Researcher: A tryptophan on one strand of the target, a phosphatase from Mammaliicoccus, stands out at this site, with a proline and an aspartate in the loop before it. The binder is a nanobody, numbered sequentially rather than by an antibody scheme.

Target sequence: MDKVERIIKTIKAEKNRTDKHFKGIEFNIRQNEVVMIFDYDETVNNVKQDPHYIKHNKDPEWLTLEELEKIQQALHEQNIHFIERRDEFM

Starting binder: QVQLQESGGGLVQPGGSLRLSCAASGSTFGIHFDGWYRQVPGKERELVATIFSSGNILFADSARGRFTISRGNAKNTVYLQMNNLKPEDTAVYYCWSFVRRGRYSWTWGQGTQVTVSS

Modelled complex:
């Protein structure tokens, strides 16, 4: 399974989880790389369930711009919320 | 606010080793994952290694097999062990933490110089 297909499948699985409140995806876009972050509702879950809640987040992914475009198209088709943030190194 | 302090850089011969340390201080609440980037003069910062909150590790191709990354016991320190160093490893090495306080943000240290030269 290629990287983009794996990532899309993972995002779909996270959207359907009942044990963790997935909120969507944040893309941190830089000149030579993109970092994709799985966003969760940490306040609700931290109150009730798991002192290790953050450990169970899906790991971020480092992407090319081509990979970003393909993934964003799929998220749009699936009505999965995402935001873009452009980080500049100081 | 999280503040990061790198140490352990210096001058080393090819084939040598260095261990970089990154100490987090201030309010460390909200740290999600940490890692190292490096910057060769005139180029953009590039990934070296990341250790995730899951415990999983990501290495850049240039670092794989030669470098290791780990956390200290209290998880307020991150180490980068660099072995079999080469001249092309010469760079300023920056530790960073990915932090959530409301929204996500990146926090960077001041950098520590690594020079690999005979």

Modeller: That is target Trp62, ringed by binder side chains from the framework, CDR2 and CDR3. Every structure and outcome here is inferred from computation, not measured.

Researcher: The first trial combines S54V, F98L, R103K and W106T. In CDR2, Ser54 hydrogen-bonds to target Asp59. In CDR3, Phe98 touches target Ile37, Arg103 lies against target Arg85, and Trp106 hydrogen-bonds to target Asn28 while covering Arg30 and Val35. Is the set enhancing, neutral or detrimental?

Modeller: Strongly detrimental, by prediction. No reliable complex emerges, and the four effects cannot be separated here.

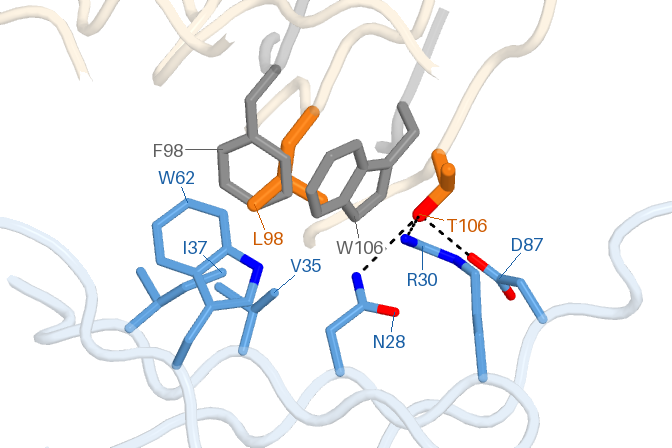
W106T and F98L near target Asn28, Arg30, Val35 and Ile37, with old side chains gray, new ones orange and target residues blue. Here and below, any dashes link polar atoms that lie close in one sampled model; the text follows the consensus of the predictions, so the two can differ.

Researcher: If the starting design acquires only W106F, at that tryptophan over target Asn28, Arg30 and Val35, which way does predicted binding move?

Modeller: Downward, the prediction says. Phenylalanine still meets Asn28 and Arg30, but loses Val35 and the hydrogen bond. The indole's breadth and NH probably both matter.

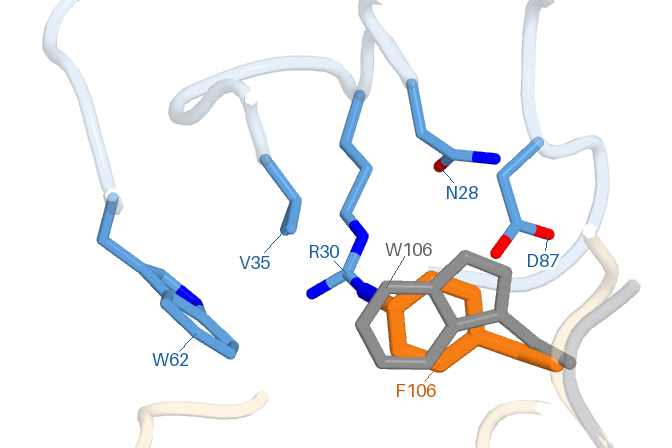
W106F beside target Asn28, Arg30 and Val35.

Researcher: How does W106V, on the same patch, stack up against the starting design?

Modeller: Far behind in predicted binding, with no dependable placement on the target. Valine is presumably too short to span those strands.

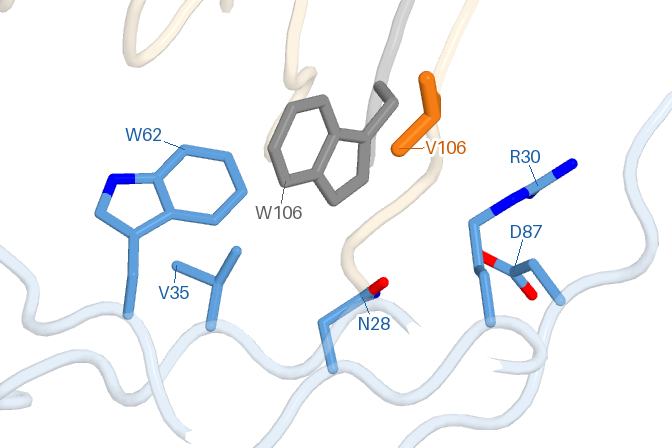
W106V with target Asn28, Arg30 and Val35.

Researcher: Suppose F98L alone replaces the ring touching target Ile37. What happens?

Modeller: Little change is expected. Leucine keeps that contact, and binder Trp106 now also presses on target Asn28. A nonpolar side chain seems sufficient, but the working design remains the starting one.

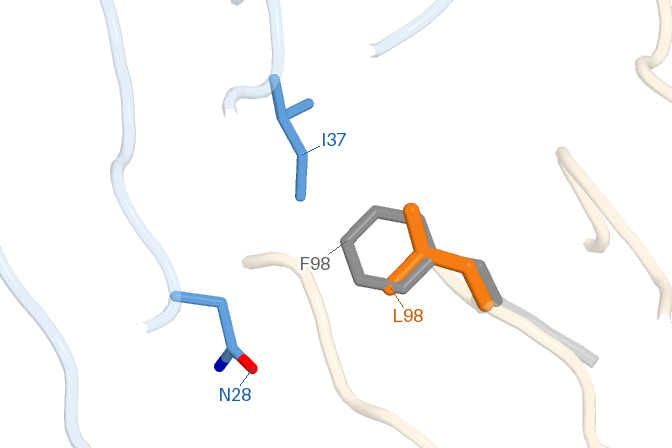
F98L near target Asn28 and Ile37.

Researcher: Binder Leu58, in CDR2, rests on target Trp62. Would L58F be expected to raise or lower binding?

Modeller: Lower it, by prediction. Phenylalanine finds no lasting contact, perhaps because a rigid ring cannot settle where leucine does.

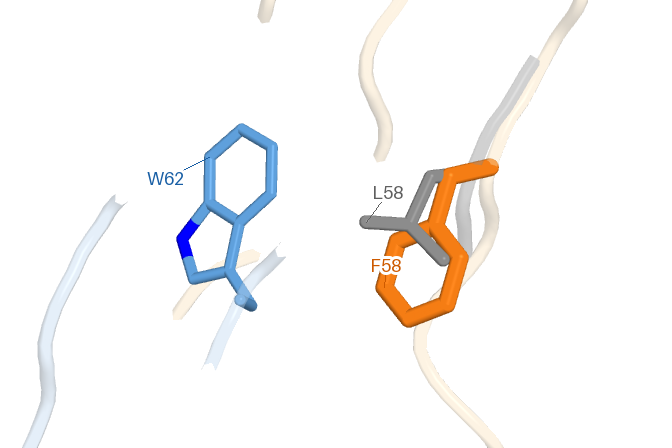
L58F beside target Trp62.

Researcher: Next come F33M, F52Y, R100K and Y104F. In CDR1, Phe33 touches target Pro60, while CDR2's Phe52 covers target Asp59, Pro60 and Trp62. In CDR3, Arg100 pairs with target Asp39 and Glu42, and Tyr104 lies on target Ile37 and Asp39. Might this variant be expected to bind more poorly?

Modeller: No, it is predicted to bind better, and all four enter the working design. Met33 reaches target Val35, Pro60 and Trp62, and Tyr52 hydrogen-bonds to Trp62, while binder Tyr37 loses its own bond there. Lys100 keeps the Asp39 salt bridge, and Phe104 lies on target Glu26 and Ile37. Fuller packing around Trp62 may help, but no single replacement can take the credit.

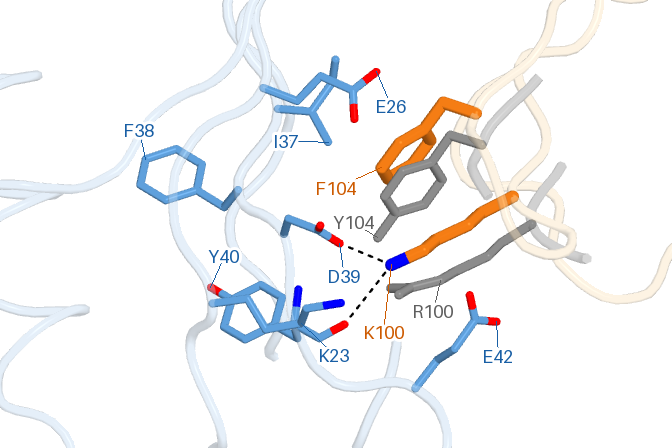
Y104F and R100K among target Glu26, Ile37, Asp39 and Glu42.

Researcher: Binder His32, in CDR1, began by touching target Glu42 and Ile54 but now has no stable partner. How would you classify H32I?

Modeller: Enhancing, by prediction, so it joins the working design. Isoleucine nestles against target Ile54 and Pro60. Binder Thr28 and Gly30 gain hydrogen bonds involving target His52, and binder Phe29 meets target Asp50. A hydrophobic anchor probably holds CDR1 where its backbone can pair with the target.

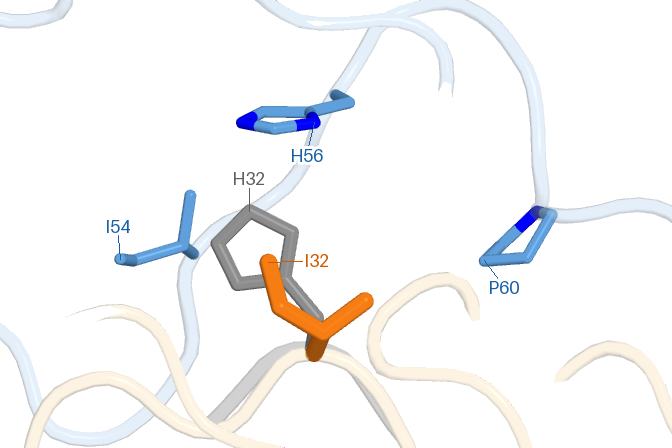
H32I near target Ile54, His56 and Pro60.

Researcher: CDR2's Thr50 only grazes target Trp62. If the working design acquires T50V, where does modelled binding go?

Modeller: It is expected to stay flat, so threonine remains. Valine sits against Trp62, while binder Phe104 loses target His56. The similar size probably explains the tolerance.

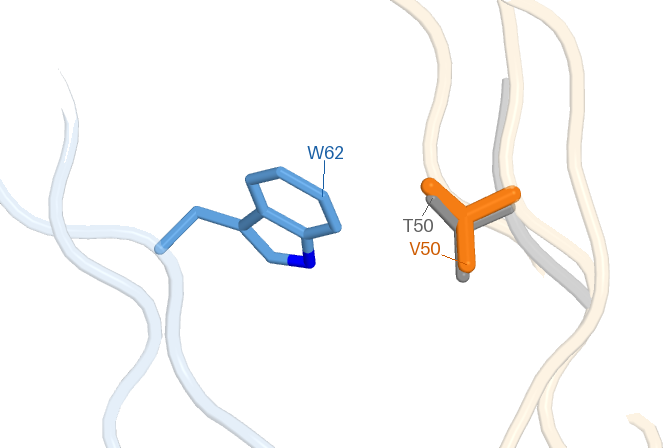
T50V beside target Trp62.

Researcher: Consider F29H, G30F, I31L and Y52I. Binder Phe29 touches target Asp50, while Gly30 and Ile31 pair with the backbone at target Pro51, His52 and Ile54. Binder Tyr52 hydrogen-bonds to target Pro60's backbone and Trp62. How does this variant compare?

Modeller: It falls behind in predicted binding. His29 loses contact, Phe30 leans on target Ile54, Leu31 hardly reaches the target, and Ile52 packs without hydrogen bonds. Losing the backbone pairing is a plausible cause, though the blame cannot be divided.

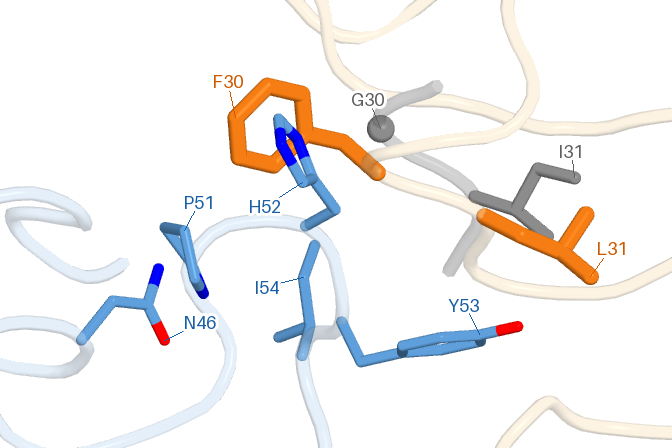
G30F and I31L along target Pro51, His52, Tyr53 and Ile54.

Researcher: Suppose T28E, T50Y, S53Y and R103Q go in. Binder Thr28 hydrogen-bonds with target His52, Thr50 skims target Trp62, and Arg103 adjoins target Arg85. CDR2's Ser53 bonds to target Ile54's backbone, between Tyr53 and Lys55. What happens?

Modeller: Predicted binding weakens sharply. Tyr50 contacts Trp62 and Gln103 hydrogen-bonds to Arg85, but Glu28 loses its partner and the new tyrosine at 53 keeps only Lys55. Binder Gly30 also unpairs, so the added bulk may displace CDR1.

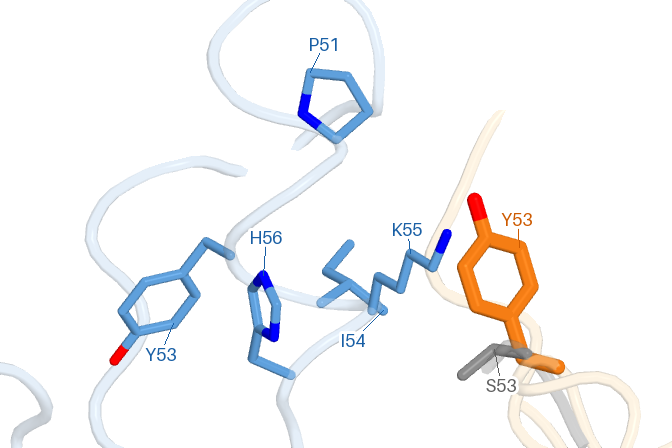
S53Y near target Tyr53, Ile54 and Lys55.

Researcher: Would T28M, S53V, N56Y and R103E be predicted to raise or lower binding? Three revisit those contacts with target His52, Ile54 and Arg85, and CDR2's Asn56 hydrogen-bonds to target Asp59.

Modeller: Lower it greatly, by prediction. Met28 touches target Pro51 and Val53 touches target His52 and Tyr53, but Tyr56 only brushes Asp59. Glu103 scarcely meets Arg85 despite the opposite charge. The lost hydrogen bonds, including several along CDR1, probably outweigh the new packing.

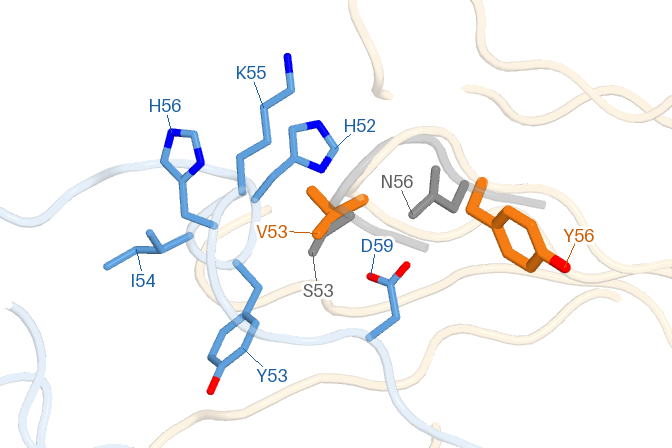
S53V and N56Y with target His52, Tyr53, Ile54 and Asp59.

Researcher: Binder Trp106 now spans target Asn28, Arg30, Val35 and Trp62. Might W106Y be predicted to bind more poorly?

Modeller: Yes, much poorer binding is expected. Tyrosine makes only glancing contact with Asn28 and Val35. Its hydroxyl apparently cannot stand in for the indole NH, nor its single ring for two.

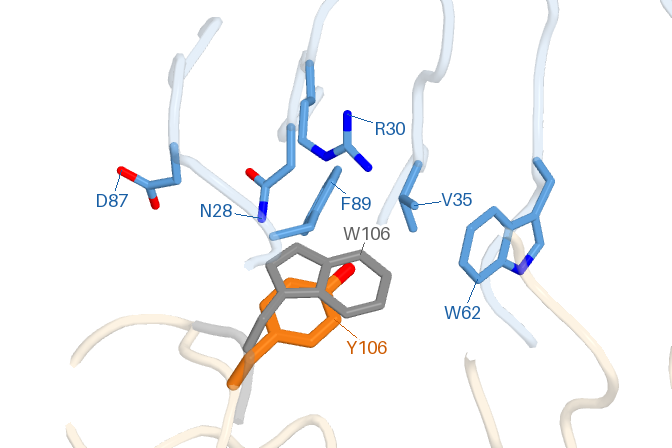
W106Y facing target Asn28, Arg30, Val35 and Trp62.

Researcher: Binder Asp34, in CDR1, lightly touches target Tyr53. Is D34M enhancing, neutral or detrimental?

Modeller: Detrimental, by prediction. Methionine finds no steady partner, and binder Thr28, Gly30 and Ile31 lose contacts with target His52. Aspartate may support the loop's shape, since its own contact explains little.

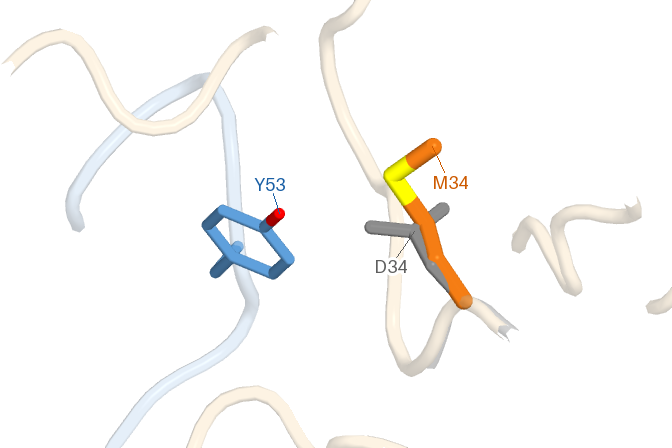
D34M near target Tyr53.

Researcher: If the working design acquires S54H, at the serine bonded to target Asp59, which way does computed binding move?

Modeller: The prediction points downward. Histidine gives up Asp59 to touch target Lys55 and bond to target His56's backbone. A short hydroxyl side chain seems to fit this turn better.

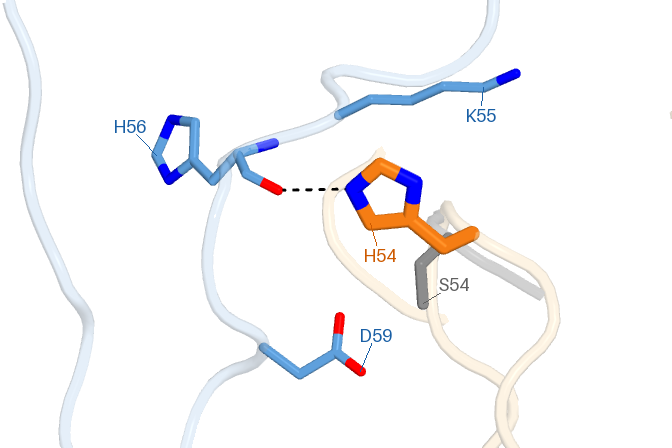
S54H among target Lys55, His56 and Asp59.

Researcher: How does T50F, at the threonine skimming target Trp62, stack up?

Modeller: Far behind, as modelled. The ring reaches Trp62, but CDR1 loses contacts with target Asp50 and His52. Since valine is tolerated, the larger group probably pushes the binder out of position.

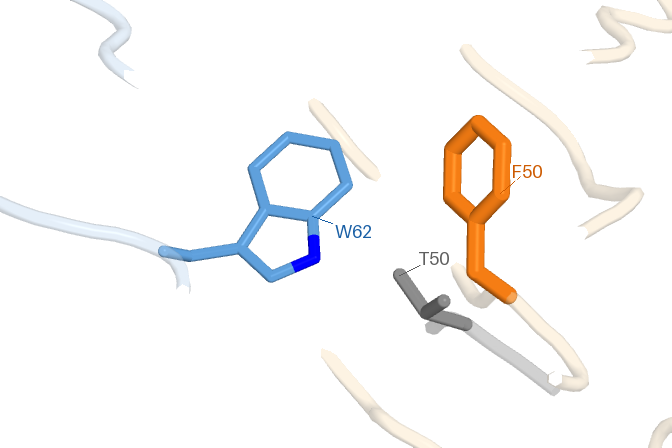
T50F beside target Trp62.

Researcher: Suppose T28K, Y52M, F98Y and W106F come together. Binder Thr28 bonds with target His52, Tyr52 with target Pro60 and Trp62, and Trp106 with target Asn28. Binder Phe98 touches Asn28 and target Ile37. What follows?

Modeller: A large predicted drop. Tyr98 hydrogen-bonds to Asn28, but Lys28 loses contact, Met52 only packs, and Phe106 merely brushes target Met90. W106F is unfavorable alone in the starting design, so it likely contributes.

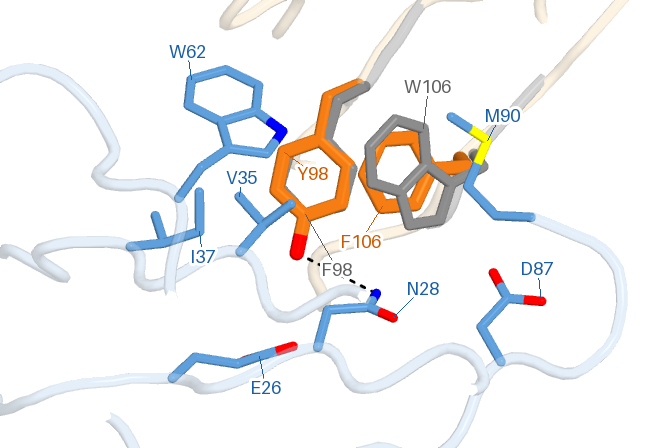
W106F and F98Y near target Asn28, Ile37 and Met90.

Researcher: Would Y52F, I57T, R103S and F104Y be expected to raise or lower binding? Binder Tyr52 has those two hydrogen bonds, CDR2's Ile57 has no regular partner, and Arg103 adjoins target Arg85. Binder Phe104 covers target Glu26, Ile37, Asp39 and His56.

Modeller: Lower it, the prediction suggests. Phe52 loses both bonds, and neither Thr57 nor Ser103 holds a contact, although Tyr104 hydrogen-bonds to Asp39. This fits a role for Tyr52's hydroxyl without isolating it.

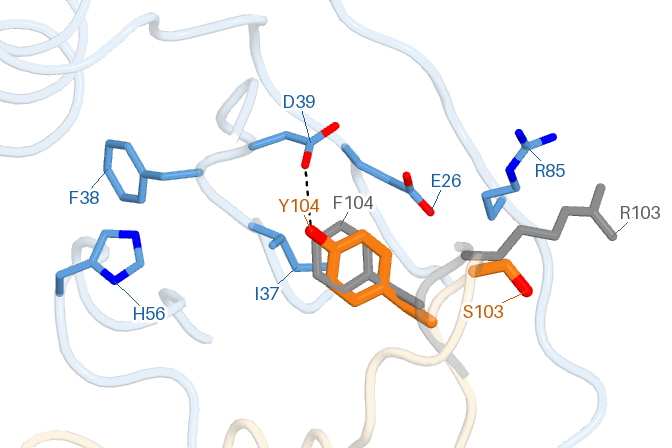
F104Y and R103S with target Glu26, Ile37, Asp39 and Arg85.

Researcher: Binder Ser53 bonds to target Ile54's backbone, between target Tyr53 and Lys55. Might S53T be predicted to bind more poorly?

Modeller: Yes, poorer binding is expected. Threonine hardly touches Ile54, and CDR1 loses contacts from target Asp50 to His52. Even one extra methyl seems to crowd this spot.

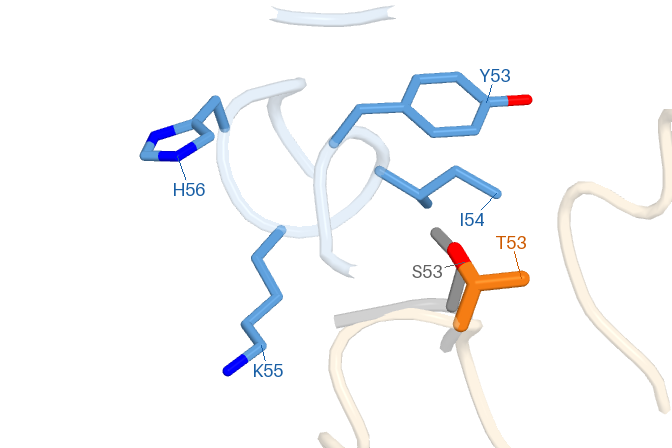
S53T beside target Tyr53, Ile54 and Lys55.

Researcher: How would you classify S54K, again at the serine bonded to target Asp59?

Modeller: Strongly detrimental, by prediction. Lysine forms a salt bridge with Asp59 and bonds to the backbone of target Lys55 and Asn57, yet binder Phe29, Ile32 and Met33 each lose a contact. As with histidine, the extra size probably costs more than the new bonds repay.

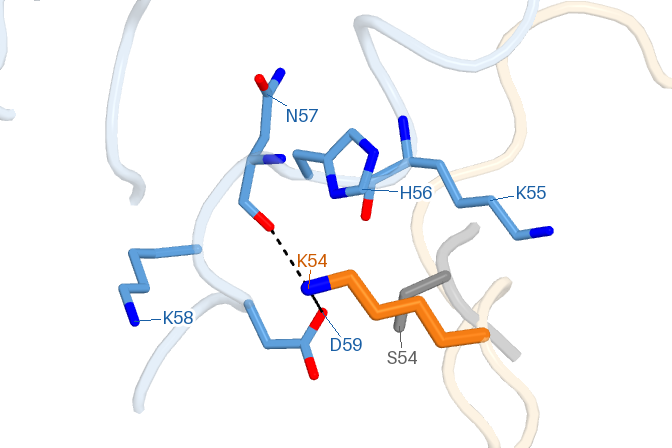
S54K among target Lys55, Asn57 and Asp59.

Researcher: Which design comes out best overall?

Modeller: The one carrying H32I, F33M, F52Y, R100K and Y104F. It is predicted to bind far better than the start, with a confidently modelled interface.

Final binder: QVQLQESGGGLVQPGGSLRLSCAASGSTFGIIMDGWYRQVPGKERELVATIYSSGNILFADSARGRFTISRGNAKNTVYLQMNNLKPEDTAVYYCWSFVKRGRFSWTWGQGTQVTVSS

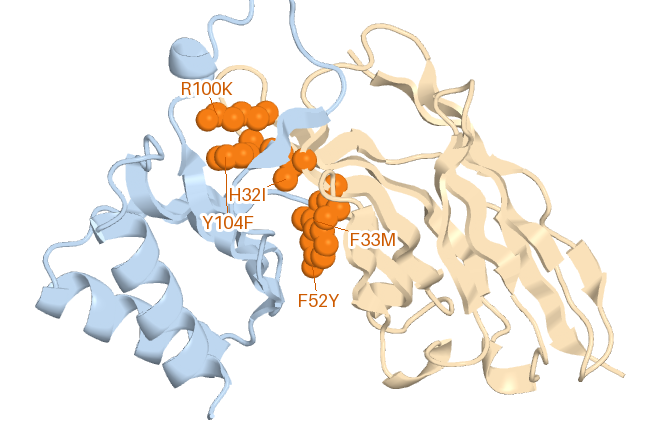
The whole final complex, target pale blue and binder pale orange, with side chains that differ from the start as orange spheres.

Researcher: What does this target want from a binder?

Modeller: The predictions favor tryptophan at binder 106, covering the strands and bonding to target Asn28, and hydrophobic isoleucine at 32, against target Ile54 and Pro60, with CDR1's backbone paired beside it. Around target Trp62 they favor leucine at binder 58 and a small residue at 50, while 98 accepts leucine or phenylalanine against target Ile37. Serines suit binder 53 and 54, bonding to target Ile54's backbone and Asp59. Binder Met33, Tyr52, Lys100 and Phe104 are supported only as a group, supplying packing, hydrogen bonds and a positive charge for target Asp39 and Glu42.

They disfavor shrinking binder 106, replacing Asp34 with methionine, and adding bulk at binder 50, 53, 54 or 58. A new local contact, even a salt bridge, is a poor predicted trade when CDR1 loses its grip.